# Fitting a nanobody to a surface of helices and loops

How does a binder cover exposed hydrocarbon while accommodating the polar and charged groups beside it? This site on the probable Fe(2+)-trafficking protein from Pseudomonadota poses that problem, mixing nonpolar side chains, amides and positive charges across its helices and loops.

Target sequence: MGRIVNCIKLKRELAGLDNIPYPGLLGERIFNNVSKEAWQEWINIQTRLINENRLNLADQKSREFLKNKMETFLFEDQNIEIDGYTPLSND

Starting nanobody (VHH): EVQLVESGGGLVQPGGSLTLSCAASGFTFSISDMAWYRQAPGKKRELVAYIFSYGLANYMDSVKGRFTISRDNAKNSVYLQMNSLRAEDTAVYYCAKAVDDDDDVDPGQEWYWGQGTLVTVSS

Every structure and outcome here is a computed prediction, and none comes from an experiment. Residues are numbered sequentially along each chain, without an antibody numbering scheme. All mutations are in the nanobody, and each mutant is compared with its parent, the best design so far.

## CDR2 and CDR1 against helices and a loop

In CDR2, Y54 rests against target W39 and I43 and hydrogen-bonds to target Q46. Is Y54W predicted to bind more strongly, more weakly or about as well? More weakly. No reliable pose emerges, but tryptophan is bulkier and lacks the hydroxyl, either of which could spoil the fit.

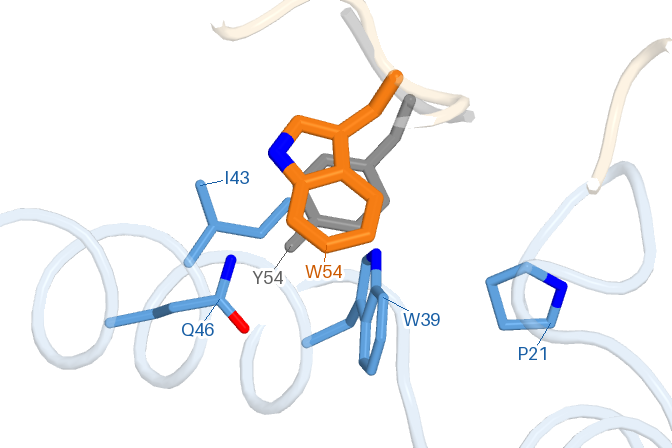
Y54W is shown with the old side chain gray, the new one orange, and target P21, W39, I43 and Q46 blue. Each close-up shows one of several predicted models, with close polar atoms joined by dashes; the text counts only contacts that most of the models share.

Next door, S53 hydrogen-bonds to the backbone of target P21. Is S53K expected to bind worse than the parent? Yes, worse. Its placement is uncertain, though a long, charged lysine seems unlikely to reproduce serine's close hydrogen bond.

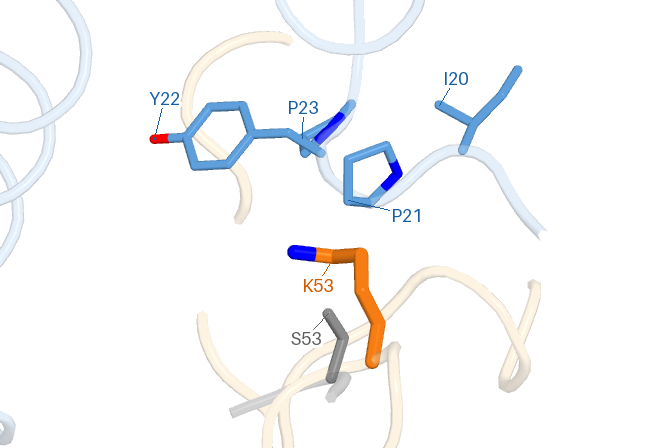
S53K appears beside target I20, P21, Y22 and P23.

In CDR1, I31 lies against target I20 and P23. Is I31T modelled as a tighter or a looser binder? Tighter, and it becomes the parent. Threonine keeps both contacts and adds target Y22, suggesting that a smaller, more polar side chain settles better against this loop.

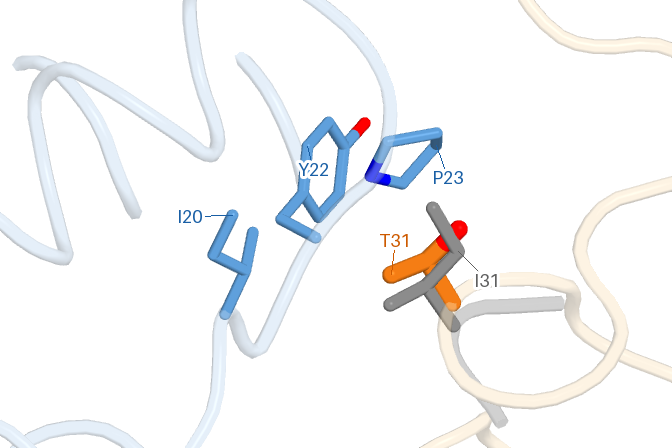
I31T is drawn with target I20, Y22 and P23.

Back in CDR2, N58 touches target L57. What does N58F do to predicted binding? It improves it, and the mutation is carried forward. Phenylalanine meets target T47 and I50 as well as L57, probably covering nonpolar surface that the short amide leaves exposed.

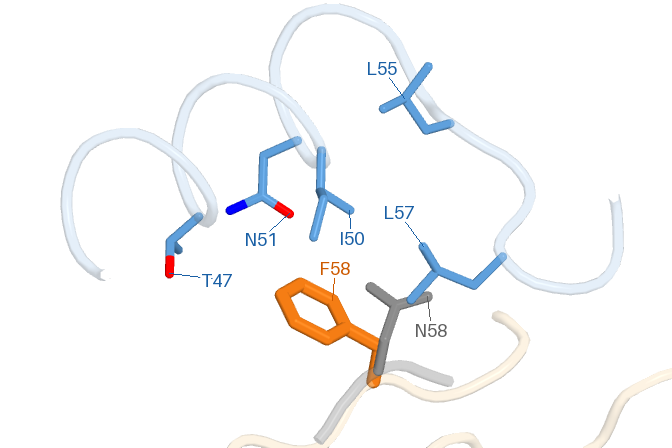
N58F sits among target T47, I50, N51, L55 and L57.

The nanobody's F52 presses against target Q46, I50 and L57. Would you class F52W as stronger, weaker or unchanged? The prediction is weaker. Tryptophan keeps the same partners, but nanobody F58 loses target T47 and nanobody W111 loses target R63, so the larger ring may shift the surrounding interface.

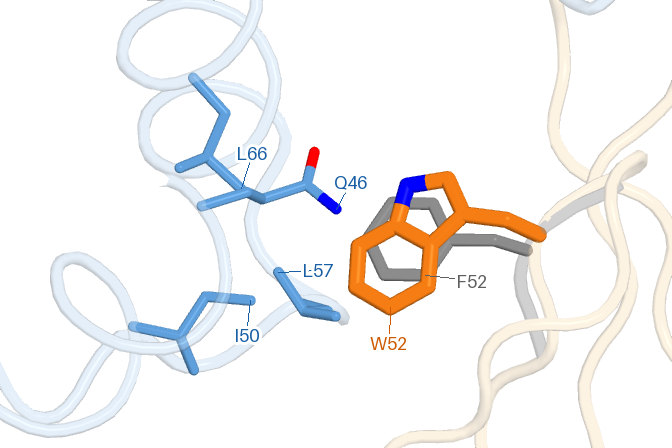
F52W is shown with target Q46, I50, L57 and L66.

The parent's T31 contacts target I20, Y22 and P23. Is T31S worse at binding? No, the two are computed to be comparable, and T31 stays. Serine trades that packing for a hydrogen bond to the backbone of target I20, while nanobody E110 gains a salt bridge to target R63. These changes may roughly cancel.

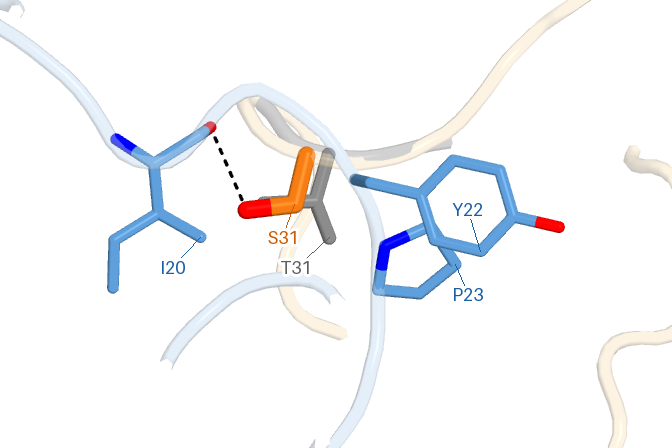
T31S appears against target I20, Y22 and P23.

Y54V removes the ring that meets target W39 and I43, along with the hydroxyl available to target Q46. Is the mutant tighter or looser than its parent? Far looser, by prediction. There is no dependable pose, but valine is probably too short to span these partners, and its side chain cannot hydrogen-bond.

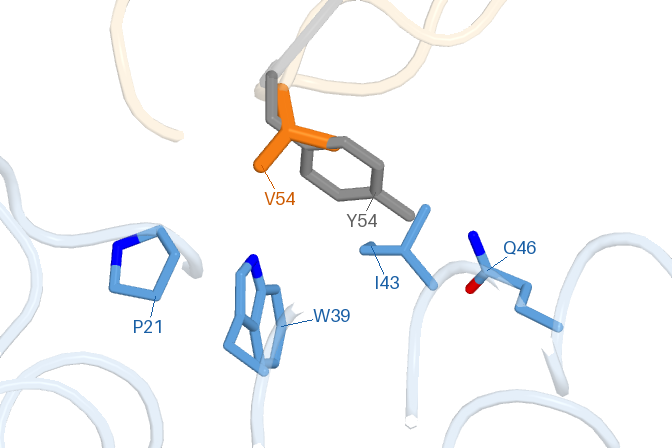
Y54V is drawn near target P21, W39, I43 and Q46.

S53L puts hydrocarbon where serine bonds to the backbone of target P21. How would you describe the effect? Predicted binding is severely impaired. Leucine touches target P21 without the hydrogen bond, and may crowd a backbone group that needs a polar partner.

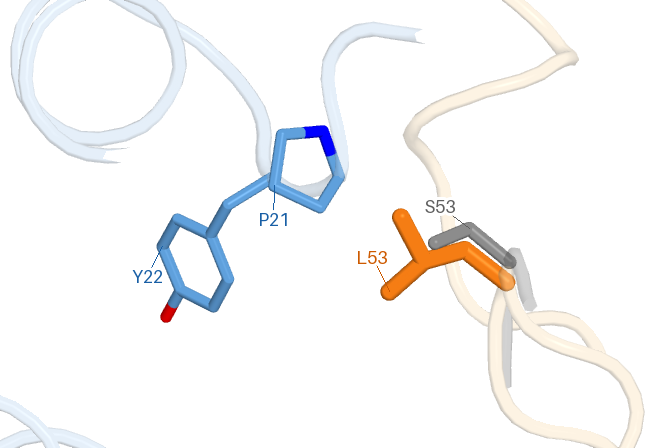
S53L sits beside target P21 and Y22.

Y54E brings an acid to tyrosine's place by target W39, I43 and Q46. Is it a stronger binder, a weaker one or no different? Much weaker in the model. Glutamate still touches target I43 and bonds to Q46, and nanobody F52 gains target L66, but the contact with target W39 disappears. A hydrogen bond apparently cannot make up for exchanging the ring for a charge.

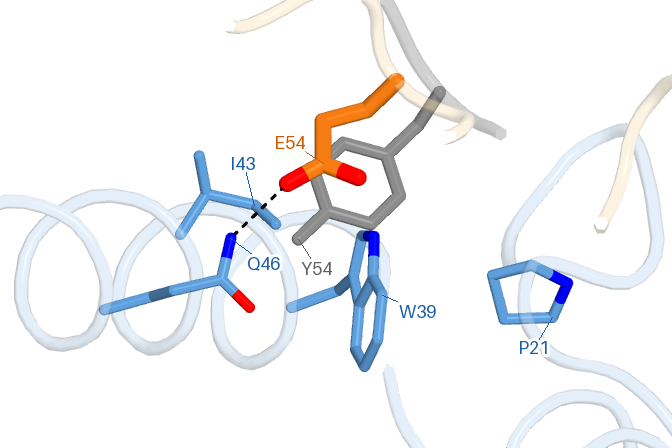
Y54E is shown with target P21, W39, I43 and Q46.

Y50, also in CDR2, leans on target L57 and R63. Does Y50T bind worse than the parent? Yes, it is predicted to be far worse. The complex cannot be placed with confidence, though threonine plausibly lacks the reach to cover both the leucine and the arginine.

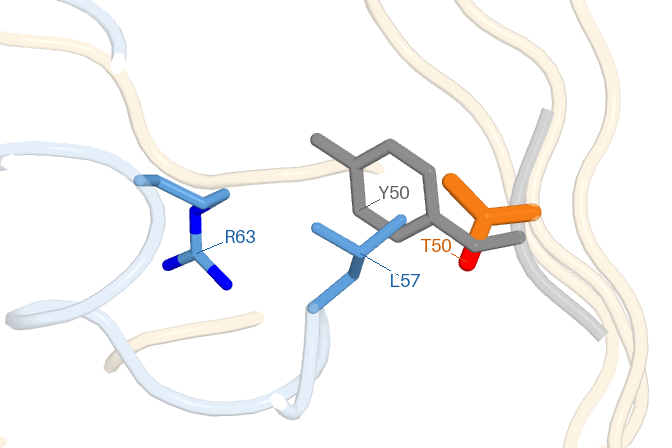
Y50T appears with target L57 and R63.

S53I replaces the hydroxyl that bonds to target P21 with a side chain branched near the backbone. Is the expected binding tighter or looser? Much looser, with no trustworthy pose. Lysine, leucine and isoleucine all add bulk and remove the hydroxyl, so either change could explain their shared decline.

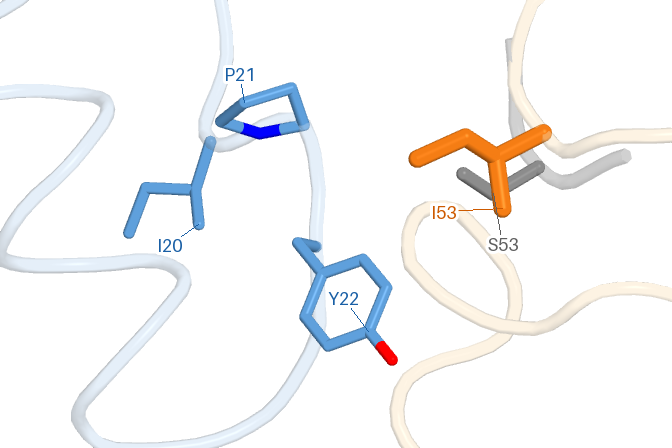
S53I is drawn beside target I20, P21 and Y22.

The nanobody's L56 only grazes target I43, Q46 and T47. What becomes of binding with L56V? It is essentially unchanged in the prediction, so L56 stays. Valine just brushes target I43, and a backbone hydrogen bond appears between nanobody E110 and target R63. Shortening this residue seems to sacrifice little.

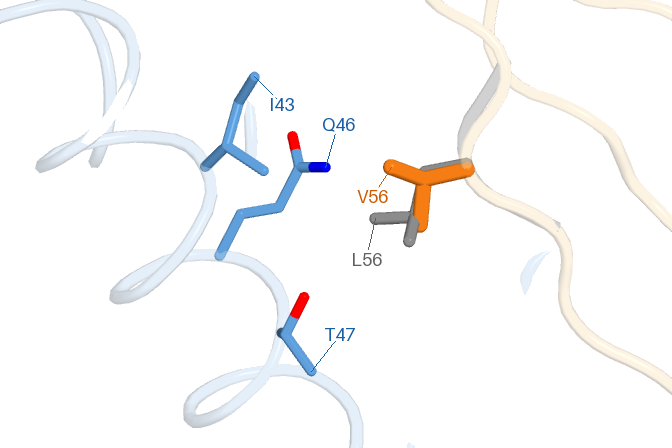
L56V sits near target I43, Q46 and T47.

F52V puts a small branched group where the ring meets target Q46, I50 and L57. Does it belong with the stronger, weaker or unchanged binders? It is computed to be far weaker, and yields no reliable pose. With tryptophan also disfavored, phenylalanine's particular size and shape seem to matter.

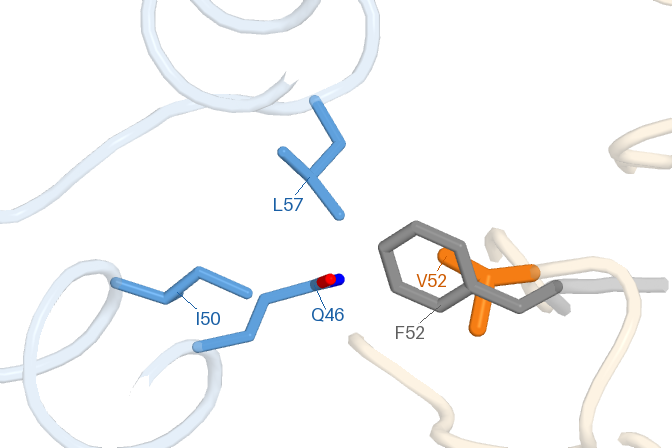
F52V is shown with target Q46, I50 and L57.

In CDR1, S30 makes only glancing contact with target I20. Is S30G a poorer binder than the parent? No, their predicted binding is similar, and S30 stays. Glycine skims the same residue, suggesting that the serine side chain contributes little.

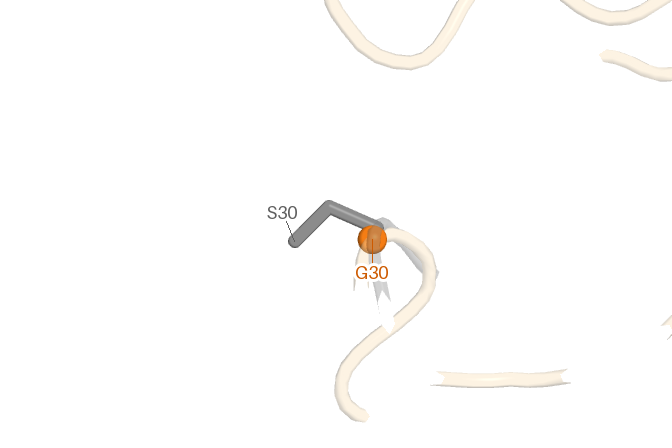
S30G appears with no target residue close enough to draw.

## CDR3 and the target's arginine

A98 in CDR3 scarcely reaches target R63. Does A98L tighten or loosen modelled binding? It tightens it, making this the new parent. Leucine lies against the arginine, whose hydrocarbon stem probably suits it, while nanobody W111 loses its contact there. Nanobody E110 gains a salt bridge to target R63, although that also happens in T31S without a net benefit.

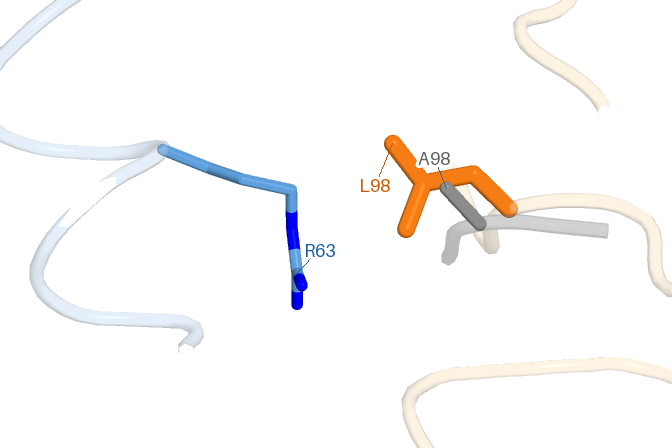
A98L is drawn beside target R63.

With L98 now resting on target R63, how does L98Y affect binding? The prediction is greatly impaired binding. Yet tyrosine both touches and hydrogen-bonds to the arginine, and nanobody D102 gains a hydrogen bond to the backbone of target G24. The contacts do not explain this loss.

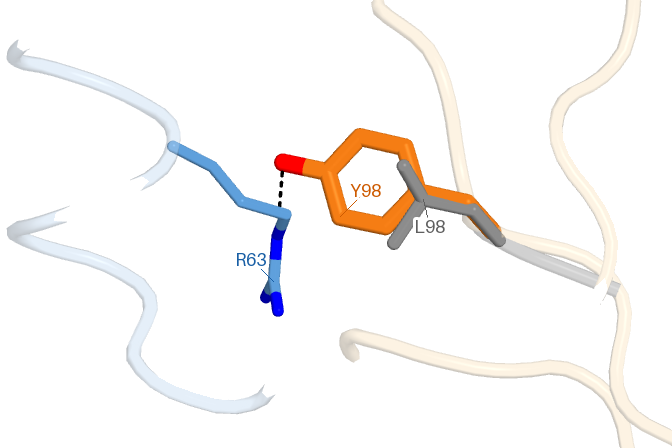
L98Y is shown next to target R63.

## The helical face and the proline-containing loop

The parent's F58 spans target T47, I50 and L57. Is F58L stronger, weaker or the same? Weaker, as modelled. Leucine keeps target I50 and L57 but misses T47. Nanobody L47 also loses target L57, and nanobody Y50 loses target R63. The ring's breadth may help seat this whole patch.

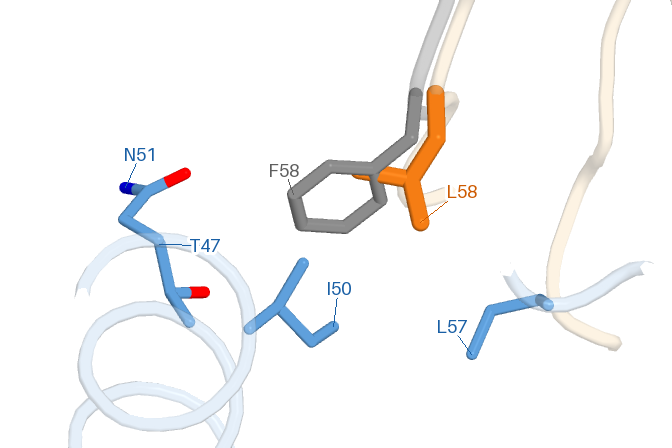
F58L appears among target T47, I50, N51 and L57.

T31F places a ring where threonine meets target I20, Y22 and P23. Is this mutant worse than its parent? Yes, its predicted binding is far worse. Phenylalanine, like the original isoleucine, contacts only target I20 and P23. Since serine matches threonine, this position appears to prefer small polar residues.

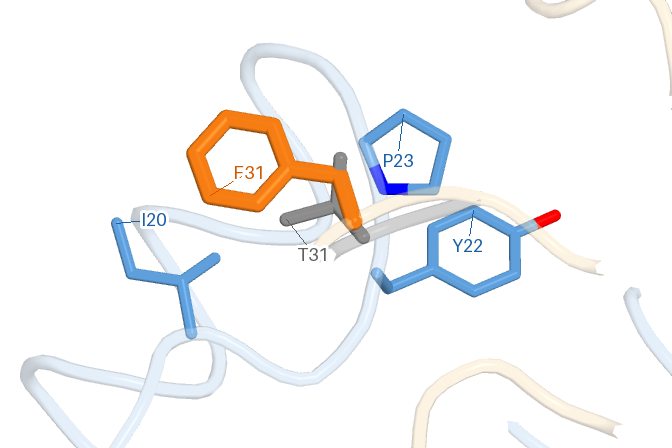
T31F sits against target I20, Y22 and P23.

L56M lengthens a side chain in light contact with target I43, Q46 and T47. Should we expect tighter or looser binding? The computed answer is looser. Methionine makes fuller contact with target I43, which does not account for the decline, though ordering its flexible chain may carry a cost.

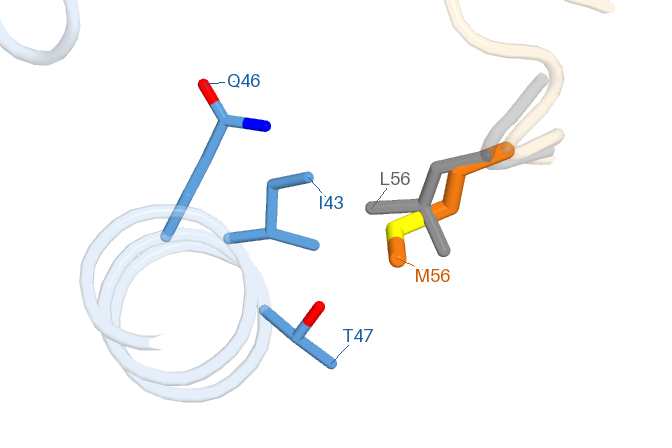
L56M is drawn with target I43, Q46 and T47.

## The interface as a whole

The best design is I31T/N58F/A98L. It is predicted to bind far better than the starting nanobody, with moderate confidence in the modelled interface.

Its sequence: EVQLVESGGGLVQPGGSLTLSCAASGFTFSTSDMAWYRQAPGKKRELVAYIFSYGLAFYMDSVKGRFTISRDNAKNSVYLQMNSLRAEDTAVYYCAKLVDDDDDVDPGQEWYWGQGTLVTVSS

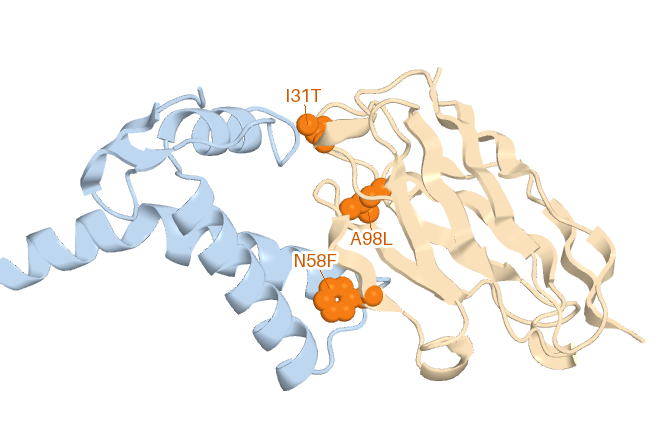
The final complex shows the target in pale blue, the nanobody in pale orange and the mutated side chains as orange spheres.

The predictions favor an aromatic CDR2, with Y50 against target L57 and R63, F52 and F58 around target I50 and L57, and Y54 covering target W39 and I43 while bonding to Q46. Framework residues Y37 and L47 add contact with target A58, although no mutant tests them.

Along the target loop from I20 to P23, the preference is for small hydroxyl-bearing side chains: serine at nanobody position 53, and threonine or serine at 31. Beside target R63, leucine at nanobody position 98 fares better than alanine or tyrosine. At the margins, S30G and L56V are tolerated without gain.

The predictions argue against removing the CDR2 rings, enlarging nanobody positions 52 or 54 to tryptophan, putting bulk at 31 or 53, or placing methionine at 56. They favor matching each side chain's size and polarity to its own patch, since added contacts alone do not ensure better predicted binding.